# Mutating a nanobody against a Burkholderia acyl carrier protein

The target was an acyl carrier protein from Burkholderia, possibly just one domain of it. The site lay mostly on beta strands, with a few loop residues alongside. All structures and binding outcomes here were predicted by computer, and none was measured.

Target sequence: MADSSSTRLDALDIDAVVRRLQQHSGDIVFEQRVSIPEADVLCCRYKGERFNVKFDLDYGVFVDRVGELSDEDIAEIVGWLTAV

Starting nanobody: EVQLLESGGGLVQPGGSLRLSCAASGRTSSINAMGWFRQAPGKGREFVATIGLSSGSTYYGDSVKGRFTISRDNSKNTAYLQMNSLRAEDTAVYYCAADESDTYFDPLNIDRYYWGQGTQVTVSS

A model of the two together, with the target as the first chain:
């Protein structure tokens, strides 16, 4: 299930996503990992704008838009996080 | 525009106790939950405890349940964390947090949480 502010990813483990964020550190700033009762959240920034990668225990992995990122920006982020 | 100020951290022996305080100032009528997270060196920031400011309902992380107690004094805009039976694995910087939503610490609202500066708790023999 997706809405306009959240984009679902294929099931990926959190350590793999952290490694991919770090591989794109010239573009993406990985700021903090926060564990909350319902999810782990990777707090990130692209083009100065905030986004999160949320790892929900039951529902999977999502890229959540926070700042003023366009759909194209989100597609770029998703491409980097899911690339083979 | 809420500011959170922690106090009460320090060095304590295993089995000991500490009481942390977090005083909120600014637009405090807008916050609905206060709580504590902690961050050990090289780790992410993990949830410890929360209390609803209107309801008084509490929720604890599994690793601290039964040992830690969160409470509040709404007249002082202050939350407290009583930490008993402390263990080495409780060593961390403890951060006070506040959330404006009517649900405590919703992951979708993480960017709107207010955070304190942190207070160090060290449990060492």
């Amino acid at each position: 299930m997706a809405d306009s502010s959240s984009t679902r990813l294929d099931a990926l483990d959190i350590d793999a996503v952290v490694r991919r964020l770090q591989q794109h550190s010239g573009d993406i700033v990985f700021e903090q990992r926060v564990s909350i009762p319902e999810a782990d959240v990777l707090c990130c920034r692209y083009k100065g704008e905030r986004f999160n990668v949320k790892f929900d225990l039951d529902y999977g992995v999502f890229v959540d838009r926070v700042g003023e990122l366009s759909d194209e920006d989100i597609a770029e982020i998703v491409g980097w996080l899911t690339a083979v | 525009e809420v500011q959170l100020l922690e106090s009460g951290g320090g060095l304590v022996q295993p089995g000991g106790s500490l009481r942390l305080s977090c005083a909120a100032s600014g637009r405090t009528s807008s916050i609905n939950a206060m709580g504590w997270f902690r961050q050990a060196p090289g780790k992410g920031r993990e949830f410890v405890a929360t209390i609803g400011l209107s309801s008084g309902s509490t929720y604890y992380g599994d690793s601290v349940k039964g040992r830690f107690t969160i409470s509040r004094d709404n007249s002082k805009n202050t939350a407290y964390l009583q930490m008993n039976s402390l263990r080495a694995e409780d060593t961390a910087v403890y951060y006070c947090a506040a959330d404006e939503s009517d649900t405590y610490f919703d992951p979708l609202n993480i960017d709107r949480y207010y955070w304190g500066q942190g207070t160090q708790v060290t449990v060492s023999s």

Numbering runs sequentially along each chain, without an antibody scheme. In the starting model, the backbones of binder framework residues R45 and F47 hydrogen-bonded to the target strand at R33 and S35. The binder's CDR3 covered a hydrophobic patch formed by target V34, I36, A39 and V41, and reached polar R50 and N52. Target E38, K54 and D64 lay nearby. Every mutation below is in the binder, and each round was built on and compared with the running best.

## Round 1: P107W

P107W ranked about the same as the starting design and was not kept. The CDR3 proline had rested against target I36 and A39. Tryptophan retained those contacts, extended to target K54, D56 and F62, and hydrogen-bonded to D56. There was evidently room for a large ring, but the wider footprint brought no predicted benefit.

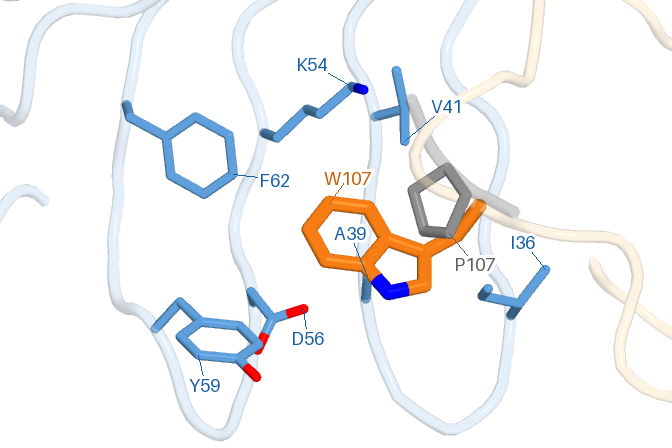
P107W near target I36, A39, K54, D56 and F62, with the old side chain in gray, the new one in orange and target residues in blue. The close-ups each come from a single predicted structure, whose polar contacts are dashed; some don't hold up in repeat predictions, and the text doesn't count them.

## Round 2: L108W/D111S

L108W/D111S ranked far worse. In CDR3, L108 had only grazed target K54 and D64, whereas D111 had formed a salt bridge with target R50, hydrogen-bonded to N52 and touched V66. The variant could not be placed confidently on the target. Serine cannot supply the charge for that bridge, a plausible cause, although the bulky tryptophan may also have interfered.

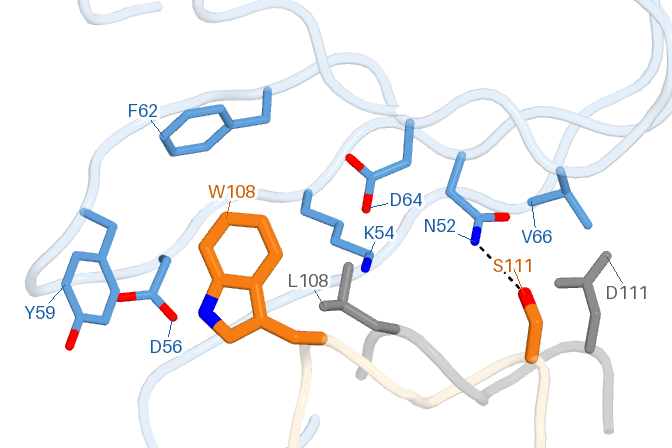
L108W/D111S with target N52, K54, D64 and V66.

## Round 3: I110L

I110L ranked worse. The CDR3 isoleucine had nestled among target V34, I36 and V41, and with leucine the predicted binding mode became uncertain. The two side chains match in size and are both hydrophobic, but they branch at different carbons. This suggests that the patch was sensitive to shape as well as greasiness.

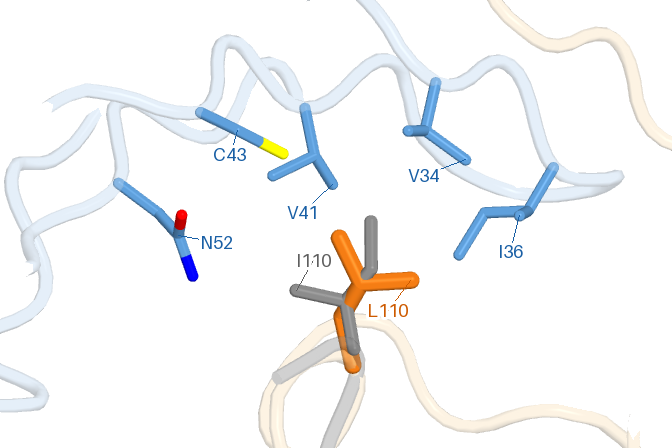
I110L beside target V34, I36 and V41.

## Round 4: P107D

With P107D the ranking was essentially unchanged, and the starting design remained the running best. Aspartate only brushed target I36, giving up the proline's closer fit against I36 and A39. Neighboring binder L108 moved onto both residues, which may have compensated by keeping the hydrophobic surface covered.

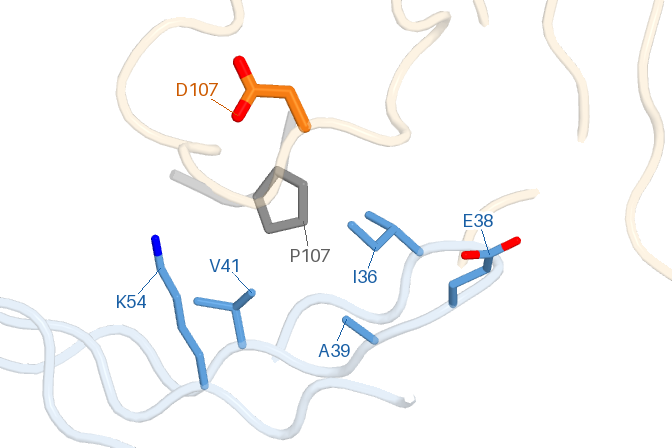
P107D near target I36, A39 and K54.

## Round 5: D111V/Y113L

The pair D111V/Y113L ranked much worse, and no reliable complex emerged. Valine removed the carboxylate that had engaged target R50 and N52, while leucine replaced a CDR3 aromatic ring that had leaned on target I36. Putting a nonpolar group opposite arginine was probably costly, but the two effects could not be separated.

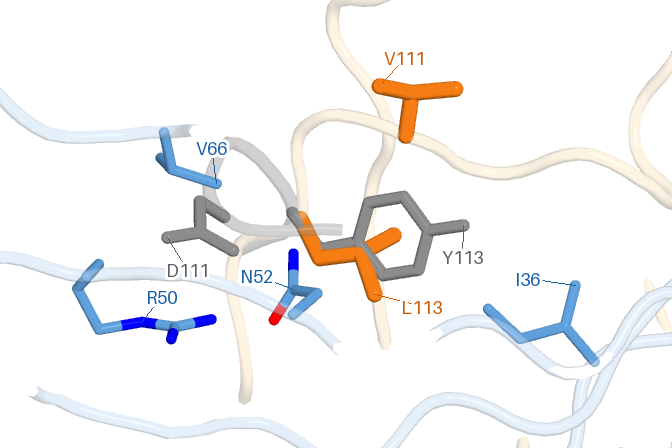
D111V/Y113L laid onto the earlier design's pose, with target I36, R50, N52 and V66.

## Round 6: F105Y/I110K

F105Y/I110K came out far worse than the running best and lacked a trustworthy pose. F105, in CDR3, had made only glancing contact with target I36, and tyrosine merely added a hydroxyl. Lysine at 110 seems the likelier problem, since it brought a charge to the position seated among target V34, I36 and V41.

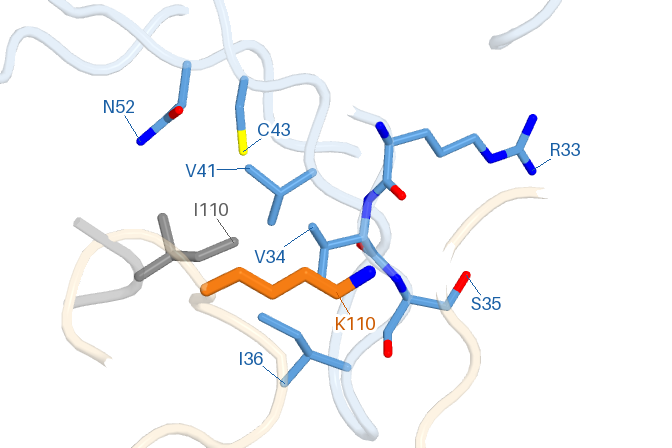
I110K laid onto the earlier design's pose, with target V34, I36 and V41.

## Round 7: Y59F

Y59F ranked neither better nor worse and was set aside. The binder's CDR2 tyrosine had lain against target P37, and phenylalanine did likewise. Aromatic rings pair well with proline, and the hydroxyl appeared to add little here.

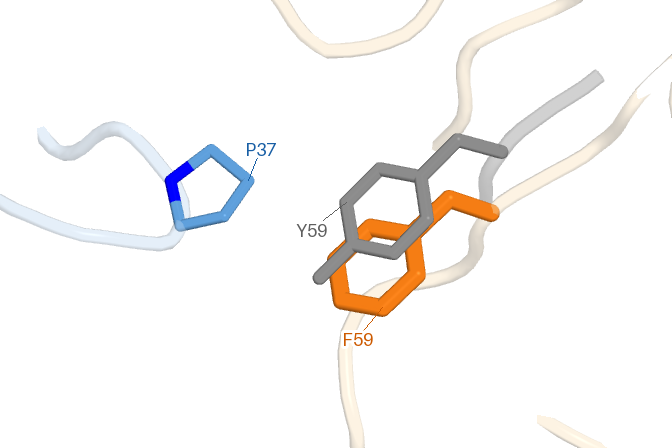
Binder Y59F next to target P37.

## Round 8: Y59M/I110N

Combining Y59M/I110N gave a far worse ranking, with the binder's placement left uncertain. Methionine removed the ring that had met target P37, and asparagine put a polar amide where isoleucine had covered target V34, I36 and V41. Burying an amide without hydrogen-bond partners is unfavorable, which could explain the result, though Y59M was not tested alone.

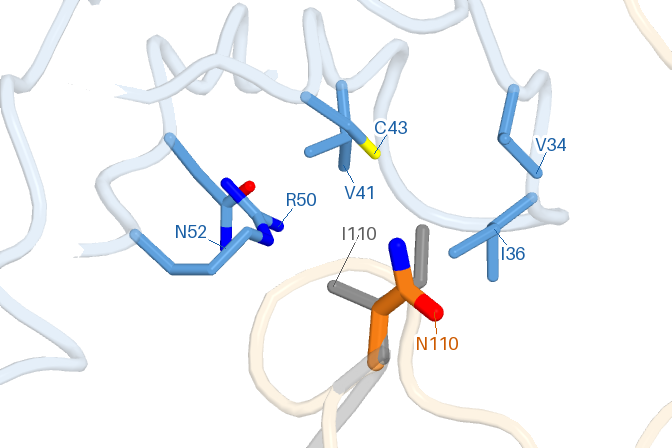
I110N laid onto the earlier design's pose, among target V34, I36 and V41.

## Round 9: F105I/D111K

F105I/D111K also ranked far worse and produced no dependable model of the complex. Position 105 had been marginal to the interface, just skimming target I36. At 111, lysine reversed the charge facing target R50, so a salt bridge would have become a repulsion in the original pose. That is the more natural explanation, although the pair did not isolate it.

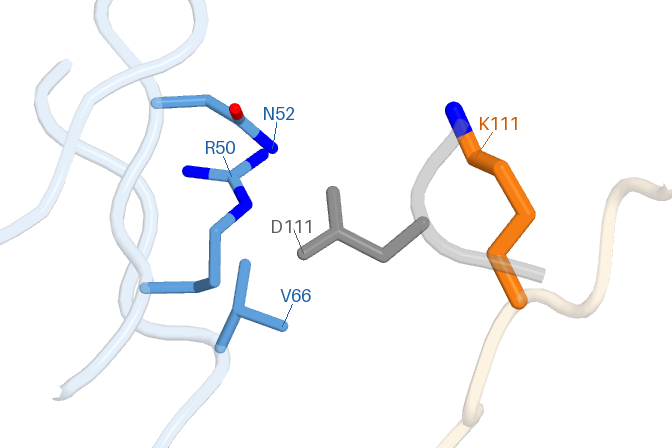
D111K laid onto the earlier design's pose, with target R50, N52 and V66.

## Round 10: T103D/Y104K

T103D/Y104K ranked better and became the running best. Neither CDR3 position had been in consistent contact with the target. D103 still was not, but K104 formed a salt bridge with target E38, while binder Y59 lost its contact with target P37. A long, positive side chain suits that acidic loop residue and may account for the gain, though D103 could have helped indirectly.

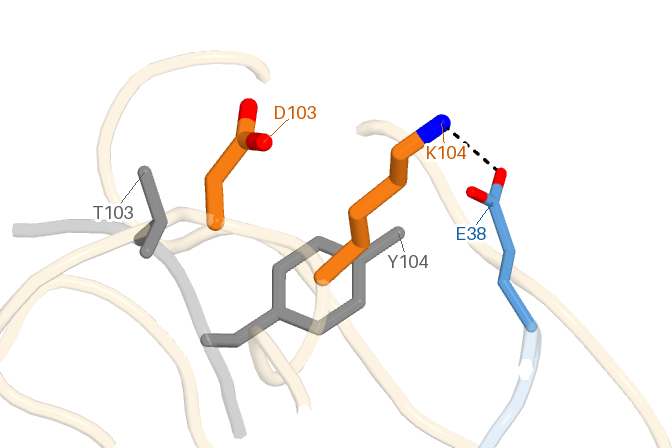
T103D/Y104K with target E38.

## Round 11: P107V

On this new background, P107V ranked worse and was dropped. Proline now contacted target I36, A39 and K54. Valine kept all of these and added a backbone hydrogen bond to K54, while the hydrogen bond to target Q32 passed from binder Q39 to binder R45. These contacts did not obviously explain the decline.

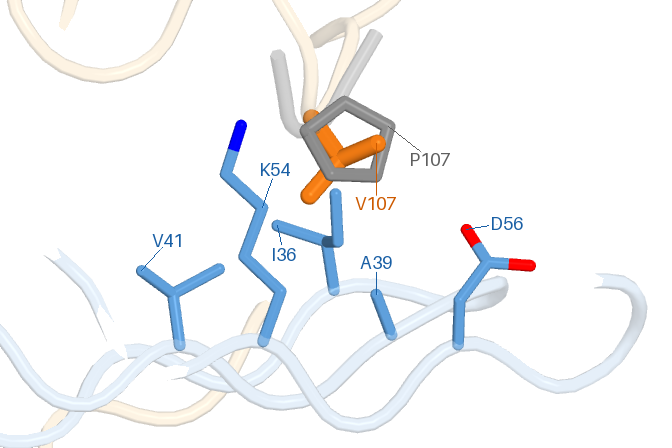
P107V beside target I36, A39 and K54.

## Round 12: Y113W

Y113W ranked better, so it joined T103D/Y104K in the running best. Tyrosine had leaned on target I36, whereas tryptophan settled against V34. Binder P107 also traded its packing against target K54 for a backbone hydrogen bond to it. The broader indole may have covered this end of the hydrophobic patch more effectively.

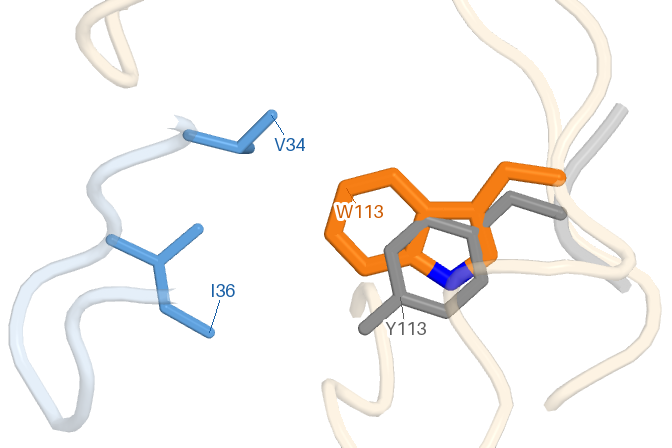
Y113W with target V34 and I36.

## Round 13: F105E/I110Q

F105E/I110Q ranked far worse, leaving no convincing bound arrangement. F105 had lightly touched target I36 and E38, and I110 had been seated on target V34 and V41. Glutamate could have been repelled by E38, and glutamine was a polar substitute on a nonpolar surface. Either or both might have been responsible.

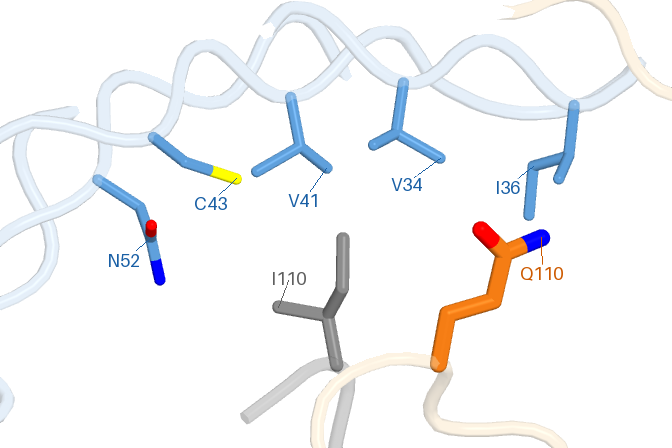
I110Q laid onto the earlier design's pose, near target V34, I36 and V41.

## Round 14: A33S/L108D

The ranking was better with A33S/L108D, and both mutations were carried forward. Position 33, in CDR1, had no persistent target contact before or after. At 108, a leucine that had scarcely reached target K54 became an aspartate salt-bridged to it. The new charge also sat close to acidic target D64, and binder P107 lost its backbone hydrogen bond to K54. The bridge plausibly outweighed those costs, but a contribution from A33S could not be excluded.

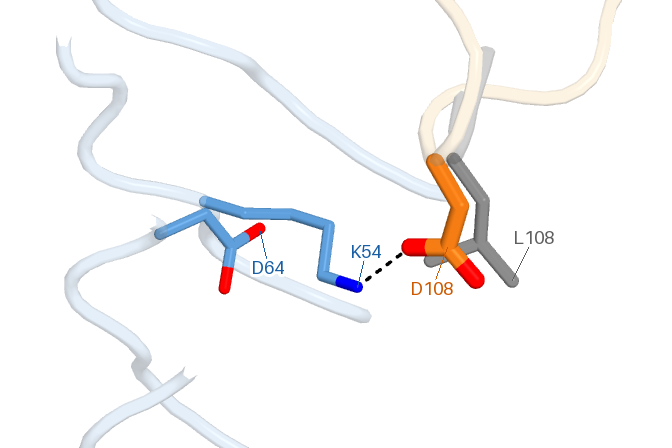
L108D with target K54 and D64.

## Round 15: F105V/P107L

Against the updated running best, F105V/P107L ranked far worse, and the prediction settled on no credible pose. F105 had been at the fringe of target I36 and E38, with P107 resting on target I36 and A39. Both replacements were hydrophobic, so a change in loop shape is one possibility. The earlier contacts alone did not explain so large a drop.

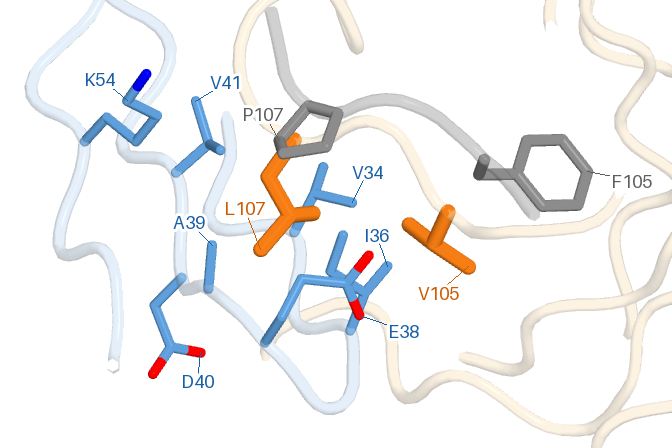
F105V/P107L laid onto the earlier design's pose, with target I36, E38 and A39.

## Round 16: P107Y/D111I

P107Y/D111I ranked much worse, again without a well-defined complex. Tyrosine replaced the proline lying against target I36 and A39. Isoleucine might have suited target V66, but it could not reproduce the aspartate's bonds to R50 and N52. Since a large aromatic had been tolerated at 107 on the starting background, D111I was the stronger suspect.

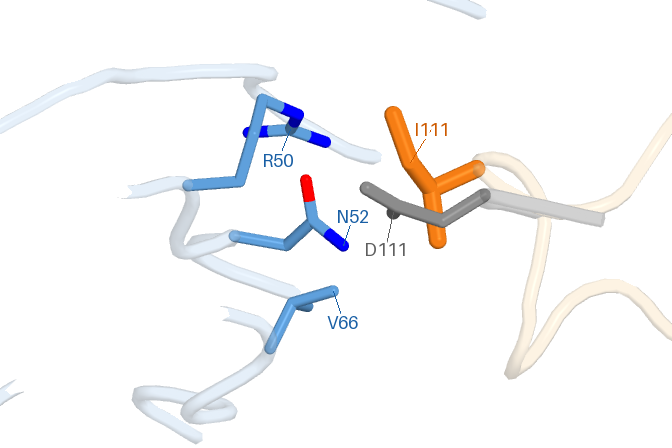
D111I laid onto the earlier design's pose, with target R50, N52 and V66.

## The final design and what this target wants

The best design overall came from round 14 and carried A33S/T103D/Y104K/L108D/Y113W. It ranked far better than the start, and its predicted interface was confident.

Final nanobody: EVQLLESGGGLVQPGGSLRLSCAASGRTSSINSMGWFRQAPGKGREFVATIGLSSGSTYYGDSVKGRFTISRDNSKNTAYLQMNSLRAEDTAVYYCAADESDDKFDPDNIDRWYWGQGTQVTVSS

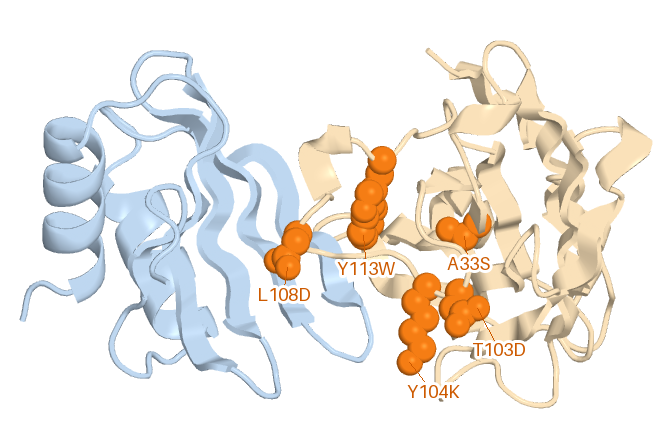
The whole final complex, with the target in pale blue, the binder in pale orange and side chains that differ from the start as orange spheres.

The predictions favored a binder that held the target strand by its backbone and covered the adjoining hydrophobic patch. In the final model, binder R45 and F47 paired with target R33 and S35, Q39 hydrogen-bonded to target Q32, and F37, F47 and W115 added aromatic contacts across target V34, I36 and P37. These framework positions were never mutated, so their importance is inferred from the structure.

Over the patch, the predictions favored isoleucine at binder 110, against target V34 and V41, and tryptophan at 113, against V34. Proline at 107 covered target I36 and A39, and no replacement ranked better.

Around the edge, they favored complementary charges: aspartate at binder 111 for target R50 and N52, and probably aspartate at 108 for target K54. Lysine at 104 reached target E38 when introduced, but that bridge was not among the final contacts, so its role is less certain.

The changes to avoid, by these predictions, were replacing I110, even with leucine, and removing the acid at 111, although the latter was only tried alongside other mutations. Every variant altered at F105 also ranked far worse, but each carried a second mutation, leaving that position unresolved. Extra contacts alone, as at 107, were no guarantee of a better ranking.